Engineer: The target is crossover junction endodeoxyribonuclease RuvC: MLGSQTKQVILGIDPGTATMGWGVVRQEGSRLRYVQHGAITTPSGWGMPRRLDRLFAGVTELIRGYRPSAVAVEELFFNTNVTTAITVGQARGVALLAAYRAGVEVFEYTPLQVKQAITSYGRADKRQVQEMVRALLGLRSIPRPDDAADGLAIAICHAFSHRMSAATGVGKPRAMQDN

The starting minibinder is: MTERERLIAHLTRLASHALEHVAESDAELARLTRAFARALESLSQEEFERKLAENERAGSFLEFFFRVIEEGAR

Modelled complex:
């Protein structure tokens, strides 16, 4: 092989209303590089529309700044309690919309897929996943806040699950609502 | 491919990504990841399951990785 010809930047998002974690990695051929991580936070005293507006603007800014070719988002898993499921779903919807409006392809992964990709087993706890994120990216310590480490895990999961983003995605979001 | 074979392949891929930050060369990376895979492949099923349980309880993945290689080199 003449070196890494495939390069992509992946933005991983761990949706949440109070805290939306995110991580950015760059895949260069077979190598995986850390770029950045962080969180978008919204005060509990804000009404939900204002919180969602902040999350949308934040994701939009991340896409503008890092110019990812793919946004990876954790899929809402059925077994979450109802209140949490609703608020996570709202935050997730905002992230999906921001990626769509920016023309970036979106990929979804279940919590089980993320754990299996990062640790090879689905029963891993959050700490074990976060320790593997540190090791896989060559970091000195587990990234903080925890939600940002989870964002990195989701981005890594995408990197491991795919090689096909340029071939099938062509930069367009997956359109669950196009019908 | 058996579930064990899939698991060894996946663990080897994880090792490769973690090792690329510490290996001195691509050749060393390839040699170490091959040694790791061979060591796991040589275990009985009972030894393999015990080794996996040790990894889930013990320190970092790289510590597990190097222990597997050292024990396999005996």
């Amino acid at each position: 092989m003449l070196g890494s010809q495939t390069k992509q930047v992946i933005l991983g998002i761990d949706p949440g209303t109070a805290t939306m974690g995110w991580g950015v990695v760059r895949q260069e051929g077979s190598r995986l590089r850390y770029v950045q991580h962080g969180a978008i936070t919204t005060p509990s005293g804000w009404g939900m529309p204002r919180r969602l507006d902040r999350l949308f603007a934040g994701v939009t800014e991340l896409i503008r700044g890092y110019r990812p070719s793919a946004v990876a988002v954790e899929e809402l898993f059925f077994n979450t309690n109802v209140t949490t499921a609703i608020t996570v779903g709202q935050a997730r919807g905002v992230a999906l919309l921001a990626a769509y409006r920016a023309g970036v392809e979106v990929f979804e992964y279940t919590p089980l897929q993320v754990k299996q990709a990062i640790t090879s087993y689905g029963r891993a706890d959050k700490r074990q996943v976060q320790e593997m994120v540190r090791a896989l990216l060559g970091l000195r310590s587990i990234p903080r806040p925890d939600d940002a480490a989870d964002g990195l895990a989701i981005a890594i999961c995408h990197a491991f699950s795919h090689r096909m983003s340029a071939a099938t995605g062509v930069g367009k979001p997956r359109a669950m609502q196009d019908n | 491919m058996t579930e064990r074979e899939r698991l060894i392949a996946h663990l080897t891929r994880l090792a490769s990504h973690a090792l690329e930050h510490v290996a001195e060369s691509d050749a060393e990376l390839a040699r170490l990841t091959r040694a790791f895979a061979r060591a796991l492949e040589s275990l009985s099923q009972e030894e393999f399951e015990r080794k996996l349980a040790e990894n889930e309880r013990a320190g970092s993945f790289l510590e597990f990785f190097f222990r597997v290689i050292e024990e396999g080199a005996r």

Analyst: Every structure and binding outcome here is computed, with no measurements behind it.

Engineer: If we make H17F+E56Q in the binder, do we lose predicted affinity?

Analyst: Yes, predicted affinity falls sharply. Binder H17 rests against target F160, while binder E56 contacts target Y121 and Q128 and forms a salt bridge with target R123. Glutamine removes that charge, but the variant has no reliable bound structure, and neither change can be blamed alone.

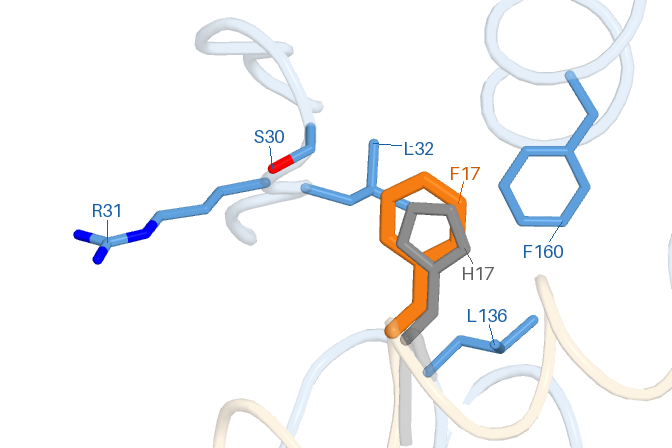
Binder H17F, old side chain gray and new orange, with target residues including L136 and F160 in blue. In every panel, a dashed line is a polar contact in that particular model; the text counts only contacts that most of the models share.

Engineer: Is H21E+D26M expected to bind less well than the incumbent, our best design so far?

Analyst: Yes, much weaker binding is predicted. Binder H21 hydrogen-bonds to the backbone of target L136, while binder D26 has no consistent partner here. Glutamate may be unable to donate that bond, though the changes come together and the variant's placement is uncertain.

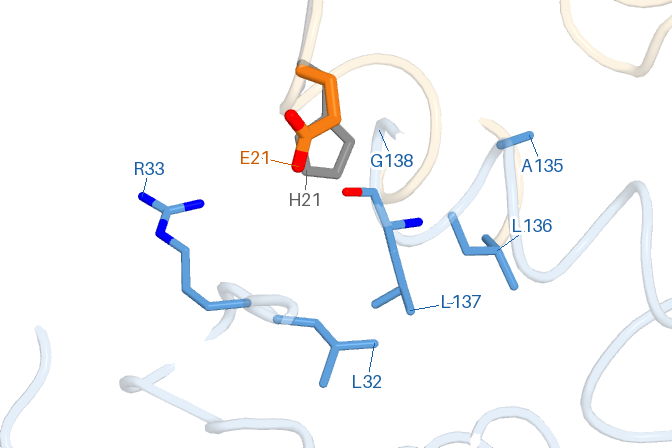
Binder H21E, overlaid on the earlier pose, with target L136, L137 and G138.

Engineer: Does E56R+F61R improve complementarity?

Analyst: No, modelled binding worsens greatly, leaving no dependable pose. Binder E56 pairs with target R123, and binder F61 lies against target M132. The arginines plausibly bring repulsion to the first site and charge to a nonpolar contact at the second.

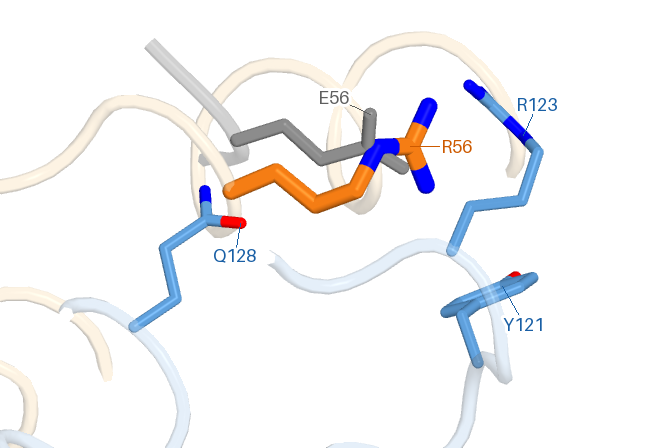
Binder E56R with target Y121, R123 and Q128.

Engineer: Does N55Y tend to improve or spoil modelled binding?

Analyst: It greatly improves predicted binding and becomes the incumbent. Binder N55 has no lasting contact, whereas tyrosine reaches target Y121 and hydrogen-bonds to the backbone of target T119. Its length, ring and hydroxyl probably all help. Elsewhere, binder H10 trades a hydrogen bond with target Q116 for one with target S120, binder F61's backbone bonds to target E131, and binder E56 loses its salt bridge.

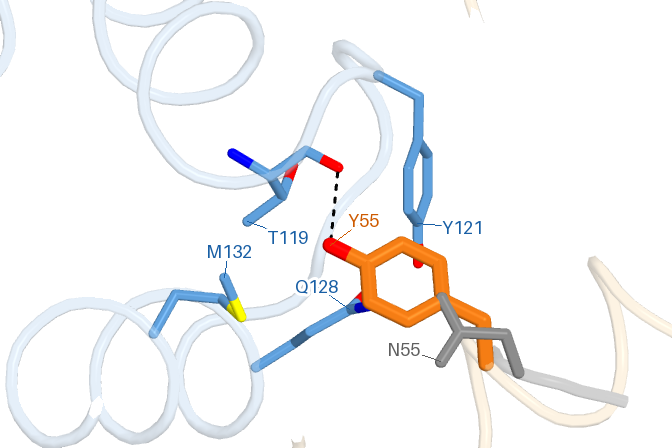
Binder N55Y with target T119, Y121 and M132.

Engineer: If we make L14Y, do we lose predicted affinity?

Analyst: Yes, computed affinity drops steeply. Binder L14 nestles among target I118, T119, M132, L136 and F160. Tyrosine is probably too bulky and polar for this largely hydrophobic pocket, although no trustworthy complex emerges to show it.

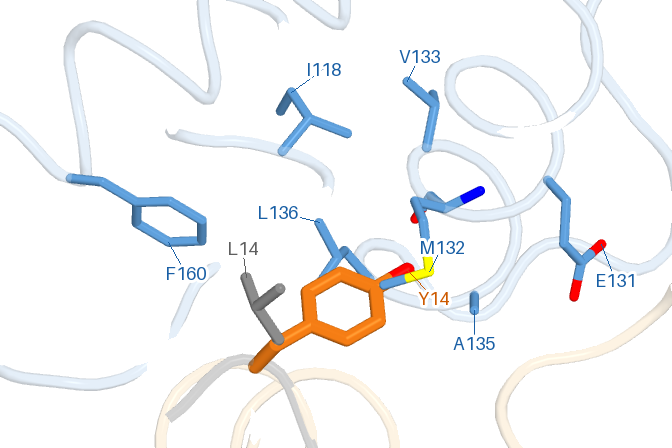
Binder L14Y, overlaid on the earlier pose, with target I118, M132, L136 and F160.

Engineer: Would one expect S60Y to bind less well than the incumbent?

Analyst: Yes, far weaker binding is expected. Binder S60, in a loop, only grazes target E131 and R134. Tyrosine settles against target E131, but that residue's hydrogen bond with the binder F61 backbone disappears. This hardly explains so large a loss.

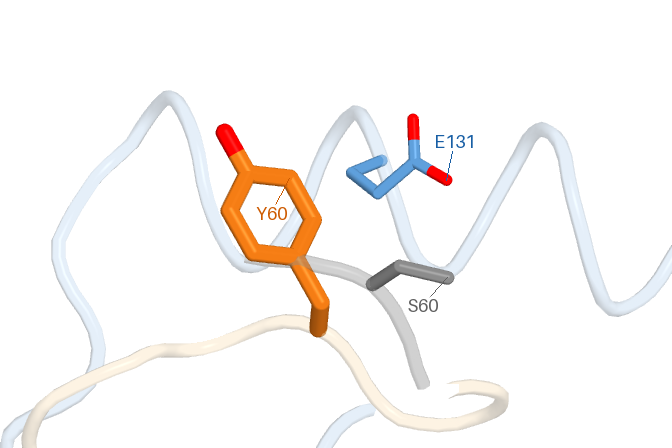
Binder S60Y with target E131, the old binder overlaid on the new pose.

Engineer: Does D26L improve the fit?

Analyst: No, predicted binding is much worse. In this incumbent, D26 on the binder's second helix forms a salt bridge with target R31. Leucine merely brushes that arginine, so the lost charge pairing is the likely cause.

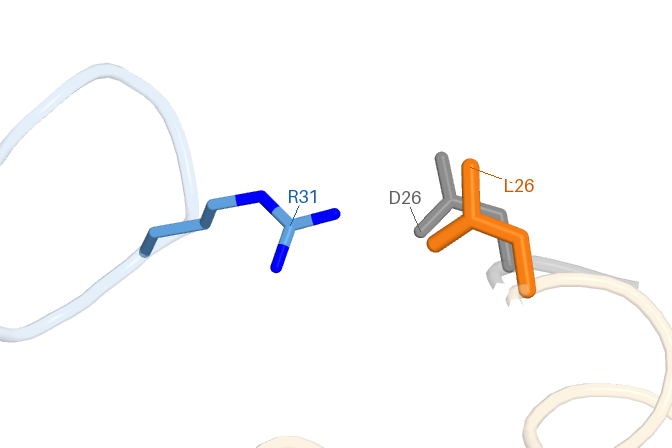
Binder D26L with target R31.

Engineer: Is H21I predicted to help or harm binding?

Analyst: It harms modelled binding severely, with no convincing pose. Binder H21 lies against target L137 and G138 and hydrogen-bonds to the target backbone at L136 and G138. Isoleucine's side chain cannot make such bonds, suggesting that hydrophobic bulk is insufficient here.

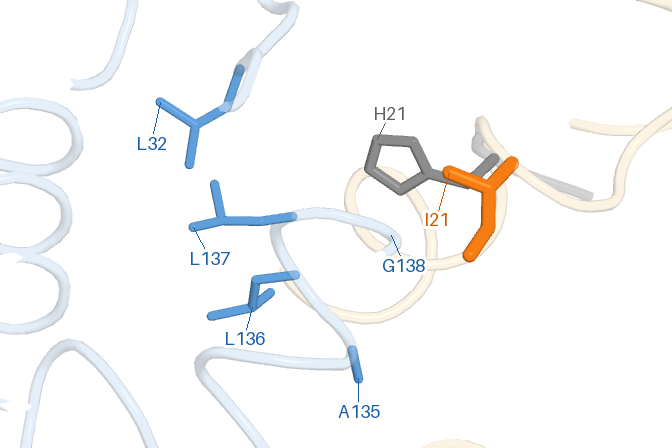
Binder H21I, overlaid on the earlier pose, with target L136, L137 and G138.

Engineer: If we make H21S, do we lose computed affinity?

Analyst: Yes, predicted affinity falls heavily, and the placement is again uncertain. Serine can hydrogen-bond, but is probably too short to replace histidine's reach to the target backbone or its packing against target L137.

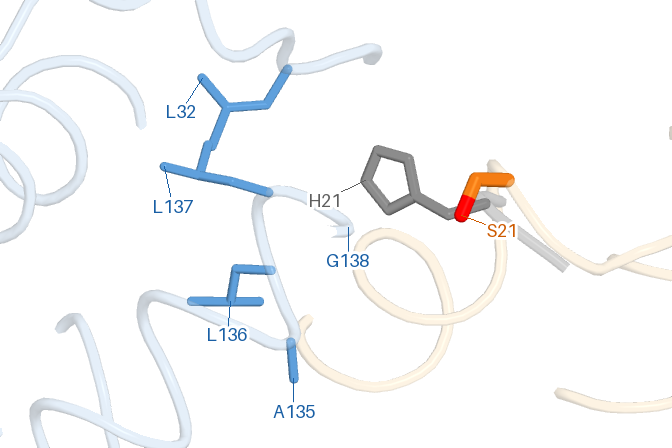
Binder H21S, overlaid on the earlier pose, with target L136, L137 and G138.

Engineer: Is L14I+S60D expected to bind less well than the incumbent?

Analyst: Yes, far weaker binding is predicted. Binder I14 touches target T119 and S120, giving up leucine's hydrophobic partners, and binder D60 finds no stable contact. Hydrogen bonds shift elsewhere too. Isoleucine's branching near the backbone may fit the pocket poorly, but aspartate near target E131 could also contribute.

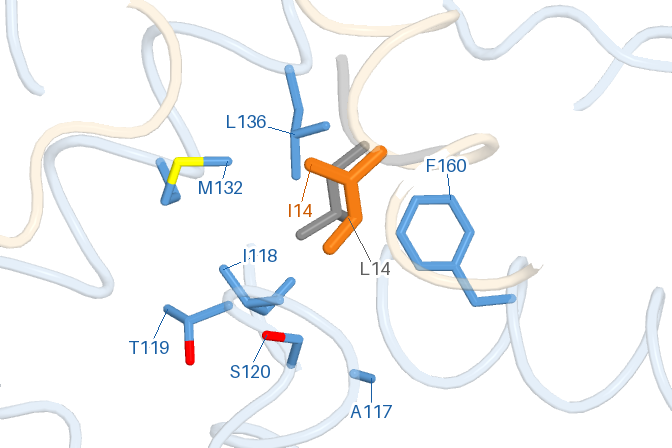
Binder L14I with target I118, T119, S120 and F160.

Engineer: Does H21Q+Y55T improve complementarity?

Analyst: No, computed binding worsens greatly, without a credible docked arrangement. Glutamine may not reproduce histidine's bonds around target L136, and threonine probably lacks tyrosine's reach to target T119 and Y121. Their effects cannot be separated.

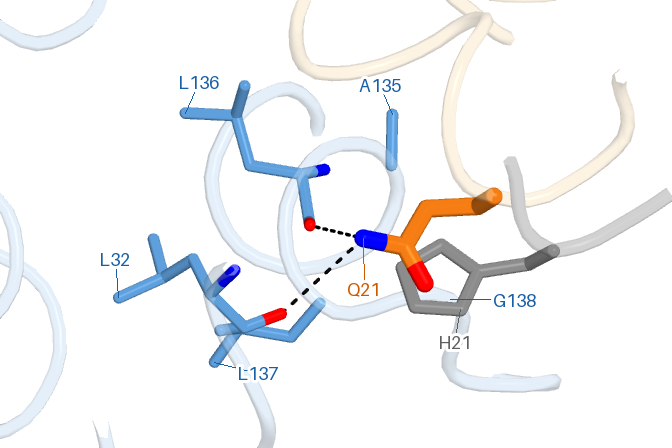
Binder H21Q with target L136, L137 and G138.

Engineer: Does R13M+A18V tend to improve or spoil modelled binding?

Analyst: It improves predicted binding, and both changes join N55Y in the incumbent. On the binder's first helix, R13 has no persistent contact at this stage, whereas methionine meets target F160. Valine keeps alanine's contact with target A135 and adds target L136. Fuller hydrophobic packing probably outweighs the loss of binder F61's backbone bond to target E131, though neither change earns the credit alone.

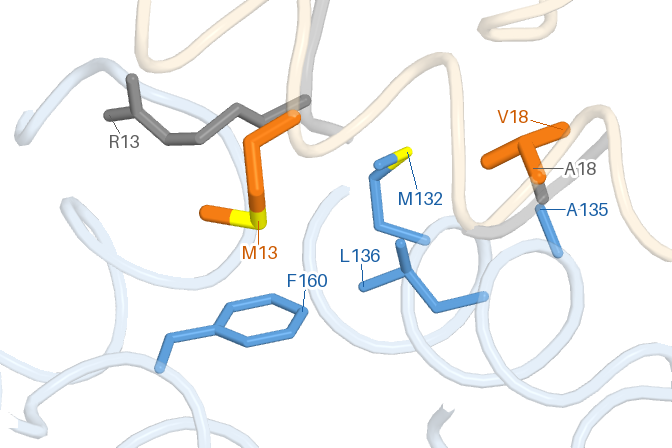
Binder R13M+A18V with target A135, L136 and F160.

Engineer: If we make E56H, do we lose computed affinity?

Analyst: No, predicted affinity is roughly kept, and the incumbent stays. Binder E56 has its salt bridge with target R123 again in this incumbent. Histidine loses it but retains packing against target Y121 and the backbone hydrogen bond to target Q128. Binder Y55 loses some packing, while binder H10 gains contact with target M164. The salt bridge seems dispensable.

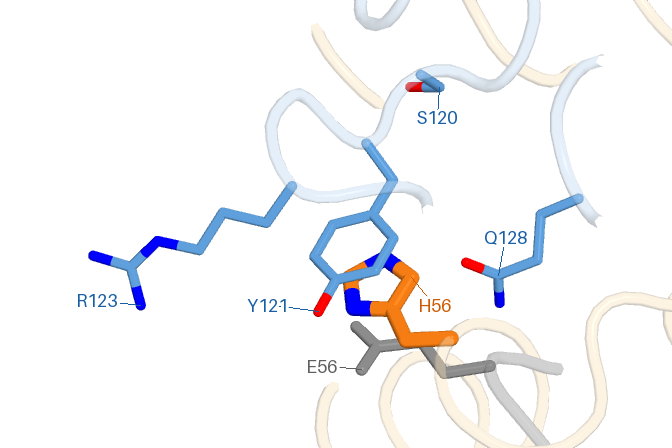
Binder E56H with target Y121, R123 and Q128.

Engineer: Would one expect L7F+Y55K to bind less well?

Analyst: Yes, much weaker binding is expected. Binder F7 engages target S120 more fully than leucine does, but binder K55 only skims target T119 and Y121, losing tyrosine's packing and hydrogen bond. That loss is a plausible cause, though it is not isolated.

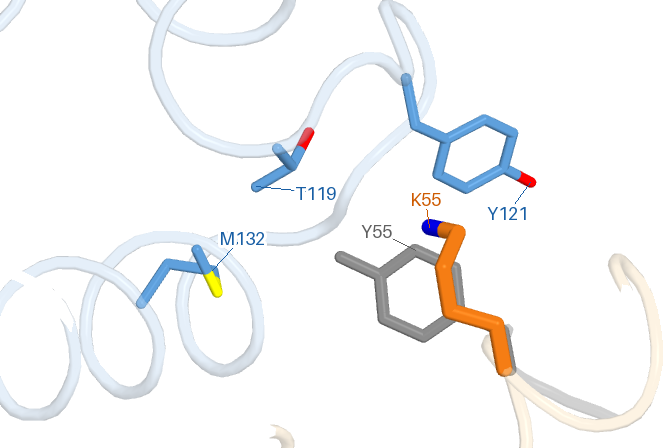
Binder Y55K with target T119, Y121 and M132.

Engineer: Does F61P improve complementarity?

Analyst: Yes, modelled binding improves, and this variant becomes the incumbent. Phenylalanine contacts target M132, while proline lies against both target E131 and M132. Position 61 begins the binder's fourth helix, where proline is often well tolerated, so its compact ring may fit closely while steadying the backbone.

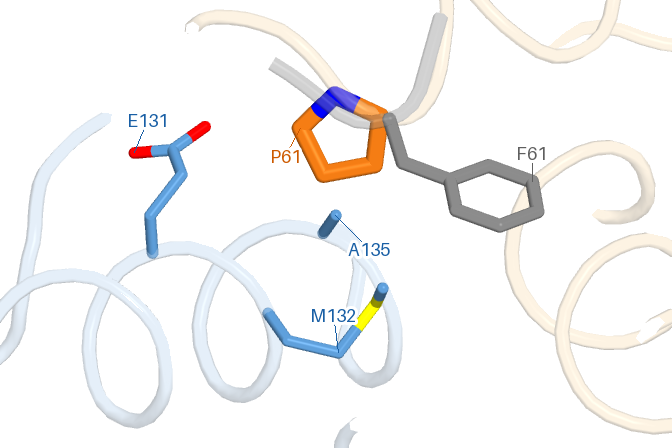
Binder F61P with target E131, M132 and A135.

Engineer: Is H10L+E20Y expected to help or harm binding?

Analyst: It harms predicted binding badly. Leucine keeps contact with target S120 but loses histidine's hydrogen bond to the target A117 backbone and its packing against target A117 and M164. Tyrosine still touches target R31, but forfeits glutamate's salt bridges with target R31 and R33. Either loss could matter.

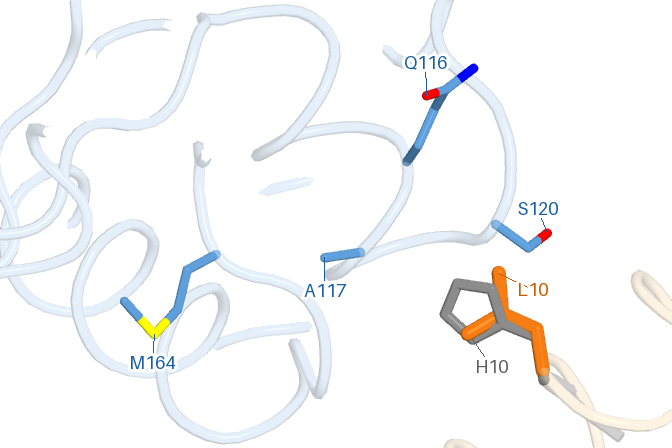
Binder H10L with target A117, S120 and M164.

Engineer: If we make P61D, do we lose predicted affinity?

Analyst: Yes, computed affinity falls sharply. Aspartate gives up proline's contacts with target E131 and M132, and new contacts from binder E56 and S60 do not compensate. A negative charge probably sits poorly beside a glutamate and a nonpolar methionine.

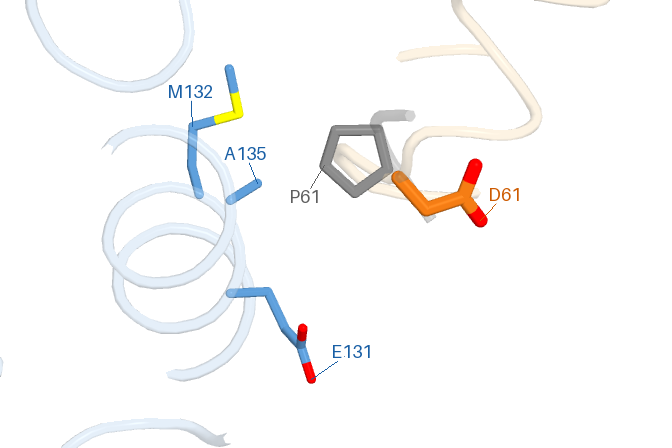
Binder P61D with target E131, M132 and A135.

Engineer: Is H17N expected to bind less well than the incumbent?

Analyst: No, comparable binding is predicted, so the incumbent keeps H17. Asparagine rests against target F160 as histidine does, suggesting that this contact needs no ring.

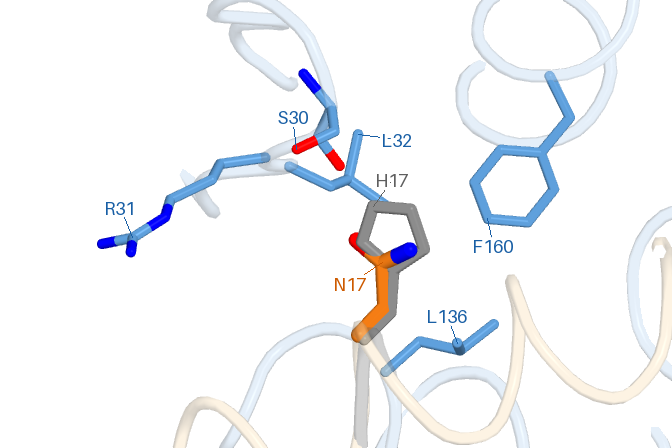
Binder H17N with target L32, L136 and F160.

Engineer: Which design ranks best overall?

Analyst: The variant carrying R13M+A18V+N55Y+F61P has a confidently modelled interface and is predicted to bind far better than the start: MTERERLIAHLTMLASHVLEHVAESDAELARLTRAFARALESLSQEEFERKLAEYERAGSPLEFFFRVIEEGAR

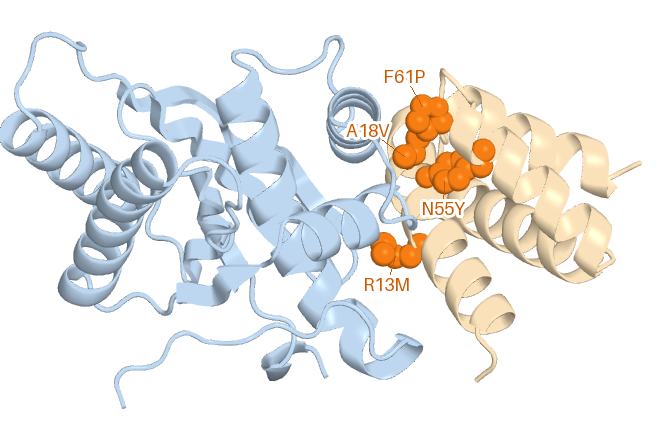
The final complex, target pale blue and binder pale orange, with side chains that differ from the start as orange spheres.

Engineer: What does this target want from a binder?

Analyst: The predictions favor a closely fitted hydrophobic centre. Binder L14 sits among target I118, L136 and F160, flanked by binder M13 and V18, which are supported as a pair. A compact proline at binder position 61 suits target E131 and M132.

Around that centre, they favor side chains that both pack and hydrogen-bond to the target backbone: binder H21, Y55 and probably H10. Acidic binder D26, and probably E20, complement the target's basic patch at R31 and R33. Binder position 17 tolerates asparagine, and position 56 histidine.

On the binder, the predictions argue against tyrosine at 14 or 60, aspartate at 61, leucine in place of D26, and giving up H21 or Y55.